User: What surface does this 90-residue minibinder cover on its target, a type II toxin-antitoxin system RelE/ParE family toxin from Methylobacterium?

Target: MKMKSYSIFLRDRAQADADHPRLLAYEISDRDVAQALVSSIAASHEDHGFNPATGVHWFRYGGSLHEIYAWPQR

Starting binder: SLEELHEMVAEEVAEMMREGKSKEEMVEAIRRRVNEYGPEDLKKIVEKGIKAKNAEEFIKIPREALKKFGGPGAIPLAQILIILLLVIFQ

The two are predicted to dock like this:
């Protein structure tokens, strides 16, 4: 039996095909570790935040809005 | 580039996992690639990560270190550190 794991995705909202998020990491077994990584990456940028309605962290770099989140796999 | 370093590390670690290599062997492979191809600041960050006592200590990546590489540069740096974290603590 396989345990649930988490992947981390990055989406650049400025691009026309932003519906194809970039896979940053996978096979993370601990949800809290995955969420802490997401928040840390976003917080490494001066312009960053969290959207409680969607549950995603965001940051701006070079004027582009980026969204980063963890998502369960399997 | 950091993107290329990440790709190299990810490929090598994935292969080592399929071969059943030990955690110690995979950590040394990461250290070696970072020492060979990585910037000095990344070498220091990797050594700090190897010495972390648990995942919670590891994931407190210094904000200043990530900012040195900028937005796009911060991503491949973070990806390398995530691979190291998973090898050591998973």
């Amino acid at each position: 039996m396989k345990m649930k794991s988490y992947s981390i995705f990055l989406r650049d909202r400025a691009q026309a095909d932003a519906d194809h998020p970039r896979l940053l990491a996978y096979e993370i077994s601990d949800r809290d570790v995955a969420q802490a990584l997401v928040s840390s990456i976003a917080a490494s940028h001066e312009d960053h935040g969290f959207n409680p309605a969607t549950g995603v962290h965001w940051f701006r770099y070079g004027g582009s809005l980026h969204e980063i989140y963890a998502w369960p796999q399997r | 580039s950091l993107e290329e370093l990440h790709e190299m590390v990810a490929e090598e670690v994935a292969e080592m996992m399929r071969e059943g290599k030990s955690k110690e062997e995979m950590v040394e492979a990461i250290r070696r690639r970072v020492n060979e191809y990585g910037p000095e600041d990344l070498k220091k960050i990797v050594e700090k990560g190897i010495k972390a006592k648990n995942a919670e200590e590891f994931i407190k990546i210094p904000r200043e270190a990530l900012k040195k590489f900028g937005g796009p540069g911060a991503i491949p740096l973070a990806q390398i550190l995530i691979i190291l974290l998973l090898v050591i603590f998973q």

Model: It covers one face of a target helix, from V33 to S44, the neighbouring strands carrying L10, R22, L24 and Y61, and a loop from Y26 to D30. Much of this surface is hydrophobic, with polar side chains and backbone groups alongside. The binder meets it with helices 4 and 5 and its terminal residue. All structures and outcomes discussed here are computed, not measured.

User: With the starting binder as the current lead, what does Q79V/Q90H do?

Model: Q79V/Q90H brings a large predicted loss. In the lead, binder Q79 hydrogen-bonds to target R22 and the L24 backbone, while binder Q90 bonds to the target loop at E27 and S29. The candidate cannot be placed reliably on the target, so its new contacts are unknown, and neither edit can be blamed alone.

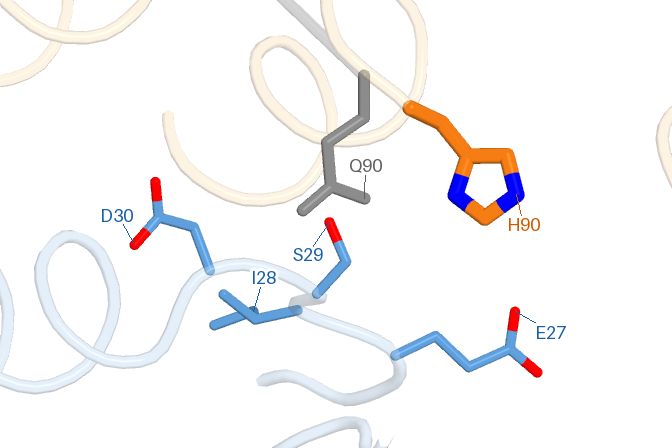
Q90H beside target E27, I28, S29 and D30, with the old side chain gray, the new one orange and target residues blue. Dashes in these pictures mark polar contacts in a single prediction; the text follows the consensus of the predictions, so the two can differ.

User: How does R32K/I59L compare?

Model: R32K/I59L leaves predicted binding about the same. Binder position 32 makes no lasting target contact with either side chain. At 59, leucine keeps isoleucine's contacts with target V33 and A36 and also reaches L37, suggesting that either aliphatic shape suits this patch. The starting binder remains the current lead.

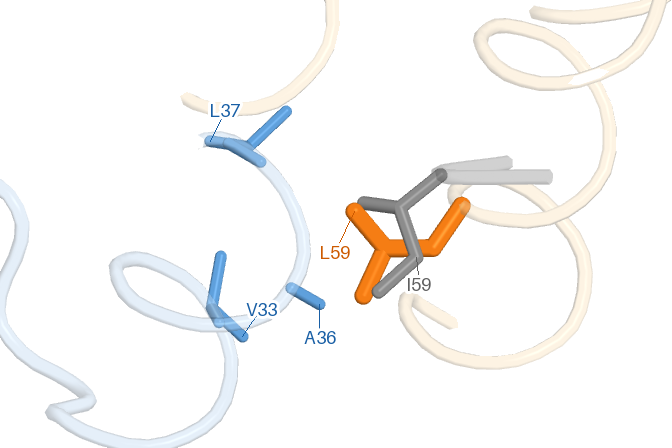
I59L with target V33, A36 and L37.

User: What about L86Y?

Model: With L86Y, predicted binding is much weaker. Binder L86, on helix 5, rests against target I28, whereas the tyrosine candidate has no dependable bound arrangement. A larger ring with a polar tip may fit poorly beside the loop, though that is an inference.

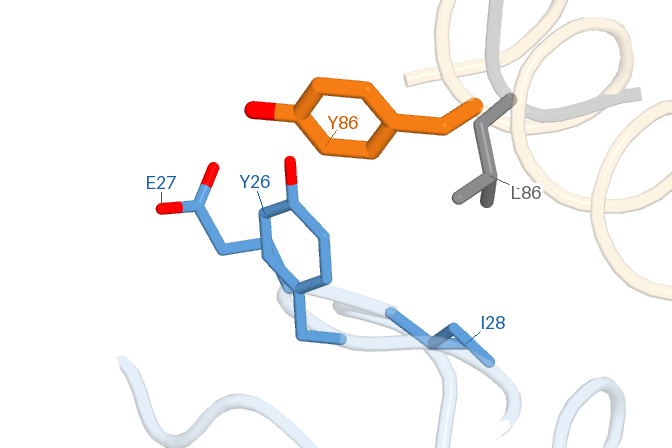
L86Y beside target Y26, E27 and I28.

User: And A55L/Q90V?

Model: A55L/Q90V is expected to hurt badly. Binder A55 only grazes target V33, while binder Q90 hydrogen-bonds to the target loop. Valine's side chain cannot make such bonds, which is a plausible cause, but the candidate's placement is uncertain and the bulkier leucine could also contribute.

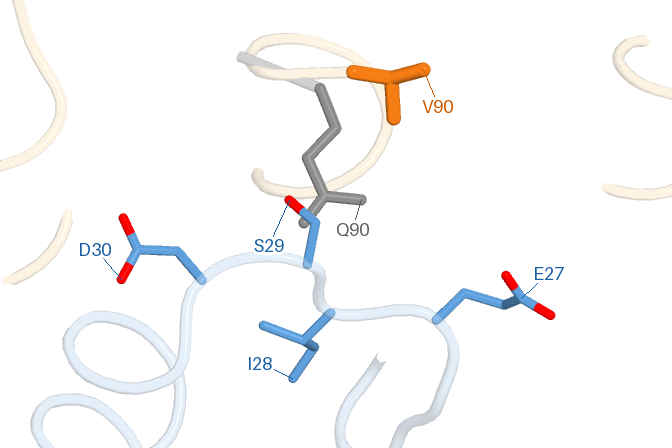
Q90V, with the candidate laid onto the earlier design's pose, near target E27, I28, S29 and D30.

User: What happens with M17K?

Model: M17K gives a predicted gain and is carried forward in the current lead. Neither methionine nor lysine at this helix 1 position holds a contact with the target, so the interface contacts do not explain the result.

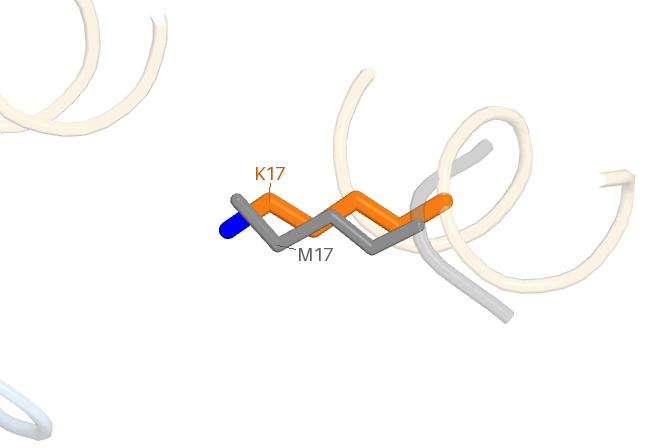
M17K, with no target residue close enough to be drawn.

User: How does P62F/R63H fare on that background?

Model: The modelled interface improves greatly with P62F/R63H, and both edits join M17K in the current lead. On helix 4, binder P62 has no consistent target contact, whereas F62 lies against target L37, S40 and I41. Binder H63 settles against target S40, which arginine only brushes. Elsewhere, binder L85 gains target L37 and binder L66 loses target S44. The ring covers hydrophobic surface, but removing proline may also steady the helix, and this candidate cannot separate the contributions.

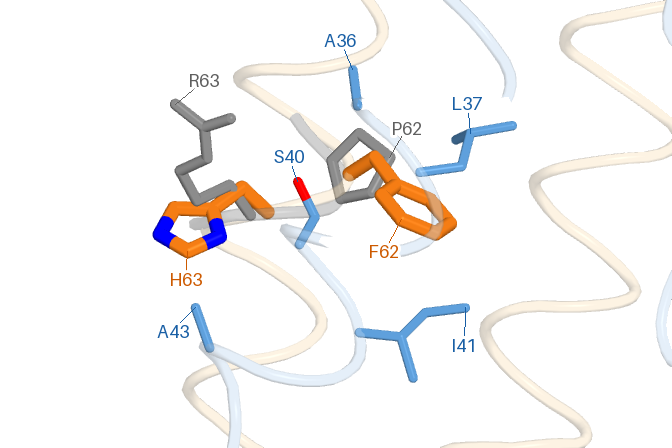
P62F/R63H with target A36, L37, S40, I41 and A43.

User: What does K67L/G70L change?

Model: K67L/G70L makes no appreciable predicted difference and is not kept. Binder L67 sits more fully against target S44 than lysine does, while position 70 still only skims that serine. Binder H63 also gains hydrogen bonds to target S40, so added contacts need not mean a better design.

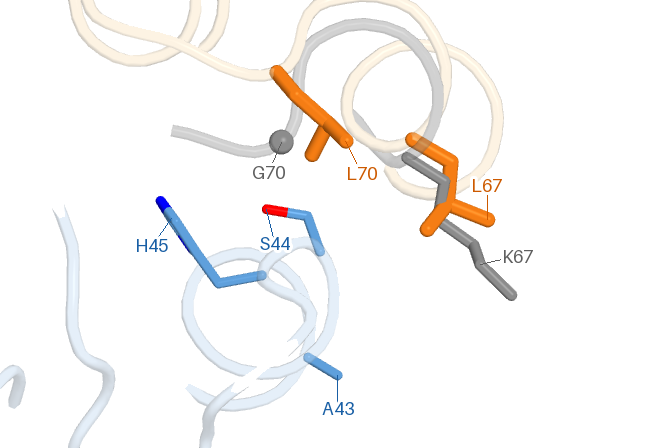
K67L/G70L near target A43, S44 and H45.

User: What is the effect of L85K?

Model: The modelled interface deteriorates sharply with L85K. Binder L85, on helix 5, nestles against target L37, whereas lysine merely grazes V33. Other contacts go too, including binder I75 with target L10 and the bond from binder Q90 to the target S29 backbone. A charge is probably costly beside this hydrophobic patch.

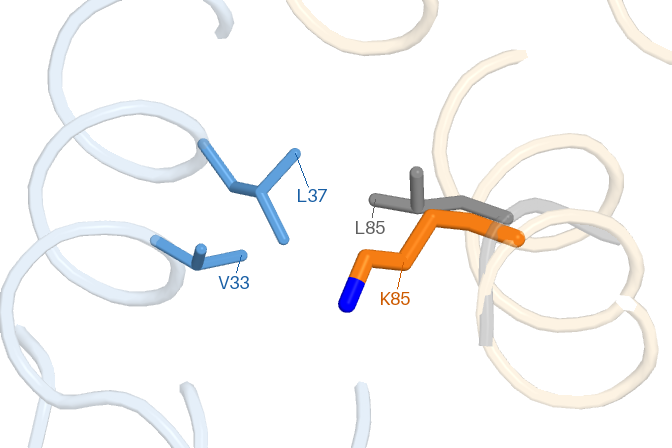
L85K with target V33 and L37.

User: And L85Y at the same position?

Model: L85Y is predicted to be about neutral, so leucine stays. Tyrosine trades the contact with target L37 for one with V33. Its uncharged ring can still cover hydrophobic surface, which may be why it is tolerated where lysine is not.

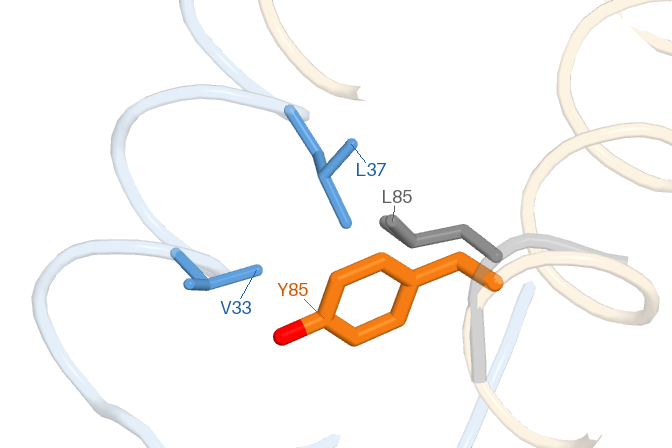
L85Y with target V33 and L37.

User: How about G70K/Q79M?

Model: Predicted binding holds level with G70K/Q79M, and the lead is unchanged. Binder K70 loses glycine's faint contact with target S44. Binder M79 still leans on target L24 but gives up glutamine's hydrogen bonds. Among other shifts, binder E3 forms a salt bridge with target R22, which might compensate. At least in this combination, the bonds at 79 appear dispensable.

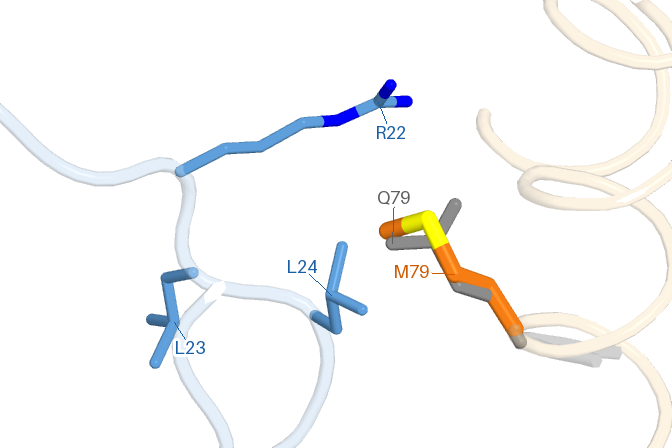
Q79M beside target R22, L23 and L24.

User: What comes of L66F/I75S?

Model: L66F/I75S produces a large predicted loss. Binder F66 retains leucine's contact with target I41 and adds S44, but binder S75 loses isoleucine's hold on target L10 and L24. Binder A78 also parts from target I41. A small polar serine probably leaves the hydrophobic strand surface poorly covered, although the two edits are not tested separately.

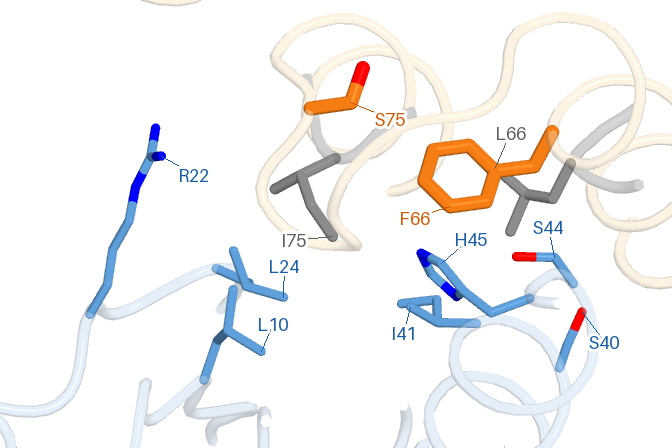
L66F/I75S with target L10, L24, I41, S44 and their neighbours.

User: What does L66H do by itself?

Model: Predicted binding is weaker with L66H. Binder L66, on helix 4, contacts target I41, while histidine instead meets S44 and hydrogen-bonds to it. A bond to a serine that water could also satisfy seems a poor exchange for hydrophobic contact.

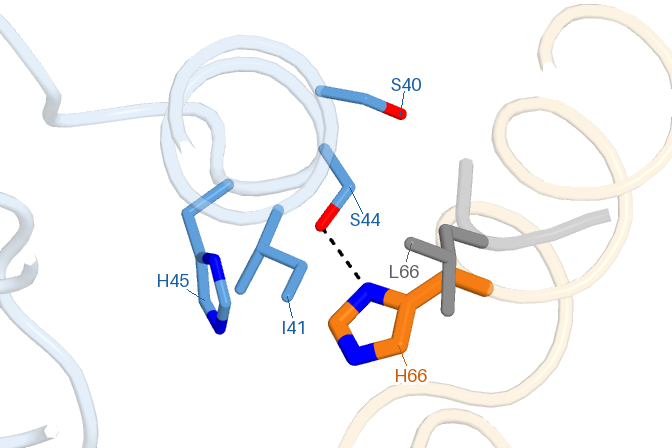
L66H with target S40, I41, S44 and H45.

User: And G70L/A78Y?

Model: G70L/A78Y is expected to hurt. Binder L70 reaches target S44, H45 and Y61, well beyond glycine's light touch, and binder Y78 meets target I41 as alanine does. However, binder I75 loses target L24, and binder Q79 loses its bond to target R22. Since G70L is tolerated alongside K67L, crowding by tyrosine is the likelier cause, though it is not isolated.

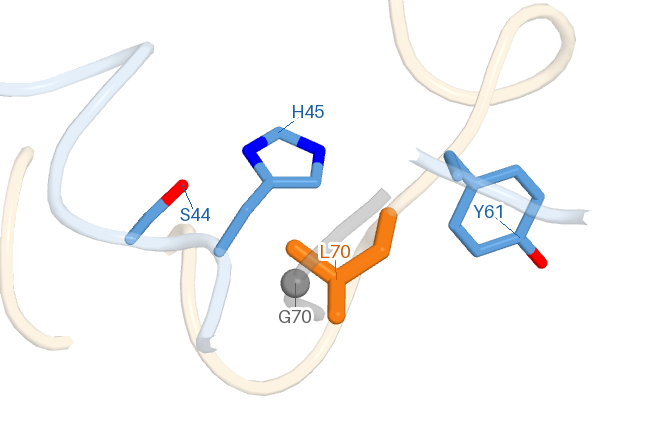
G70L beside target S44, H45 and Y61.

User: Where does F62G/P72E land?

Model: F62G/P72E comes out about even in the predictions and is not adopted. Glycine gives up the ring's contacts with target L37, S40 and I41. Binder E72 keeps proline's contact with target Y61 and adds a backbone hydrogen bond. The ring therefore looks less important than its contacts suggest: the earlier gain may owe more to removing P62 or replacing R63, unless E72 compensates here.

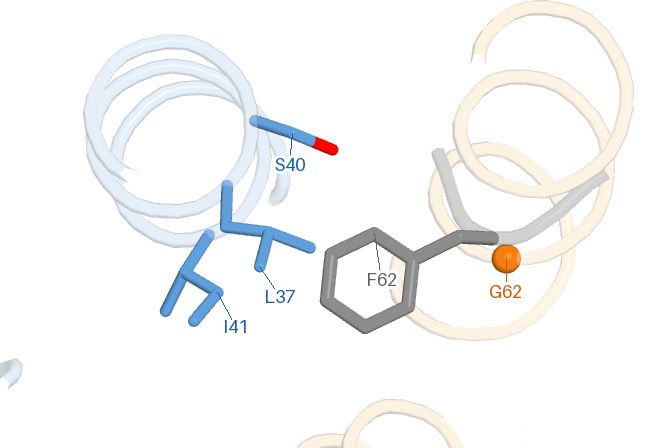
F62G with target L37, S40 and I41.

User: What about I75W?

Model: I75W yields neither a predicted gain nor a loss, so isoleucine stays. Tryptophan preserves the contacts with target L10 and L24 and extends to target R22, I41 and F59, while binder A78 loses its contact with I41. The site seems to accept a larger hydrophobic group without rewarding it.

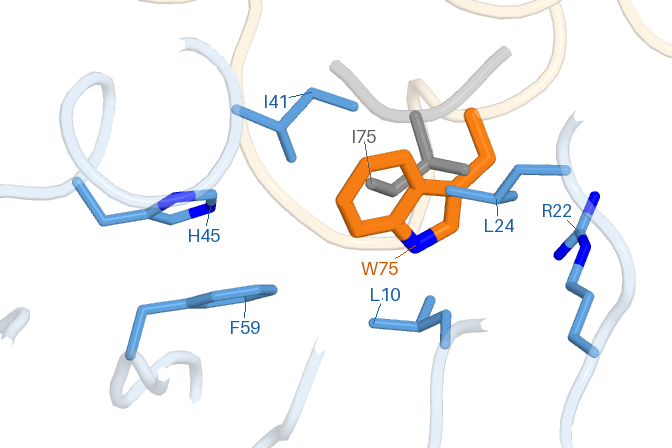
I75W among target L10, R22, L24, I41, H45 and F59.

User: How does H63K perform?

Model: With H63K, expected binding is essentially unchanged, and the lead keeps histidine. Both side chains rest against target S40, so that contact does not appear to require a ring.

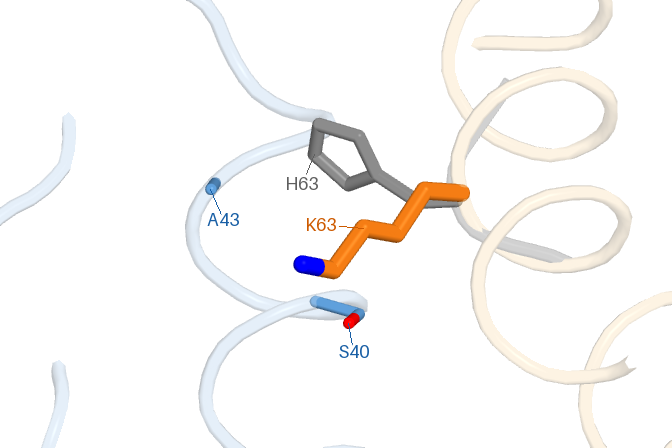
H63K near target S40 and A43.

User: What is the result of G70H?

Model: G70H has little predicted effect and is left out. Like glycine, histidine in this binder loop only brushes target S44. Binder H63 gains hydrogen bonds to target S40 and binder K67 moves against target S44, with no evident benefit.

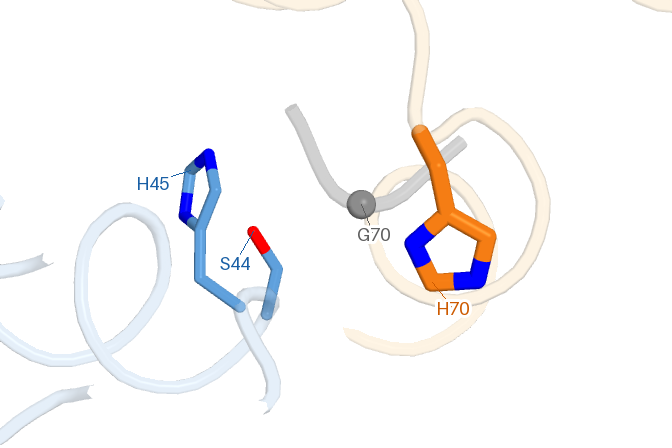
G70H near target S44 and H45.

User: And P72E alone?

Model: P72E roughly matches the current lead in predicted binding and is not kept. On helix 5, proline's packing against target Y61 gives way to a backbone hydrogen bond with the same residue. This apparently even trade makes it less likely that E72 masks a large cost of F62G in the paired candidate.

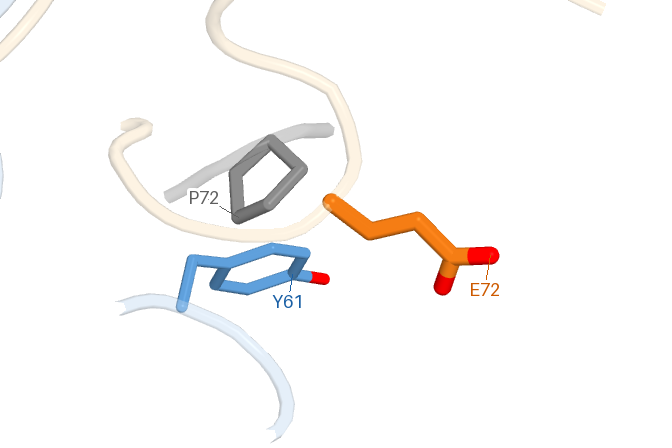
P72E beside target Y61, with the old binder laid onto the new pose.

User: Which design is best overall?

Model: The candidate carrying M17K/P62F/R63H is best, with much stronger predicted binding than the start and a confidently modelled interface.

Final binder: SLEELHEMVAEEVAEMKREGKSKEEMVEAIRRRVNEYGPEDLKKIVEKGIKAKNAEEFIKIFHEALKKFGGPGAIPLAQILIILLLVIFQ

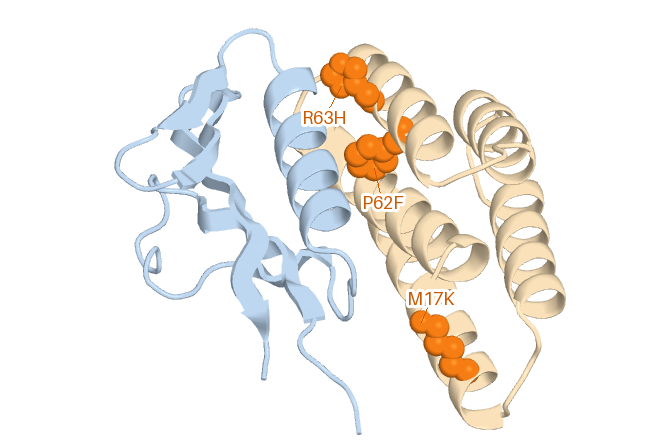
The whole final complex, with the target pale blue, the binder pale orange and the M17K/P62F/R63H side chains as orange spheres.

User: So what does this target want from a binder?

Model: The predictions favor a hydrophobic face built from two helices. Binder I59, F62, L66, A78, I82 and L85 cover the target helix around V33, L37 and I41, binder I75 covers target L10 and L24, and binder L86 meets target I28. There is room for tryptophan at binder position 75 and tyrosine at 85, but leucine is preferred to tyrosine at 86 and to histidine at 66. Position 78 probably does best staying small.

Among the polar contacts, the predictions favor keeping binder Q90 against the target's E27 to S29 stretch. Both candidates that replace it fare far worse, although each carries another edit. Binder Q79 bonds to target R22 and the L24 backbone, yet methionine passes in one pairing. The F62/H63 pair is strongly favored over P62/R63, though neither ring appears essential, and K17 is favored for reasons the contacts do not reveal. Binder positions 67, 70 and 72 look permissive.

The changes to avoid, on these predictions, are lysine at 85, tyrosine at 86, histidine at 66 and, less certainly, serine at 75, bulk at 78 and proline at 62. Keeping the target's hydrophobic surface covered by side chains that fit is expected to matter more than adding contacts around its rim.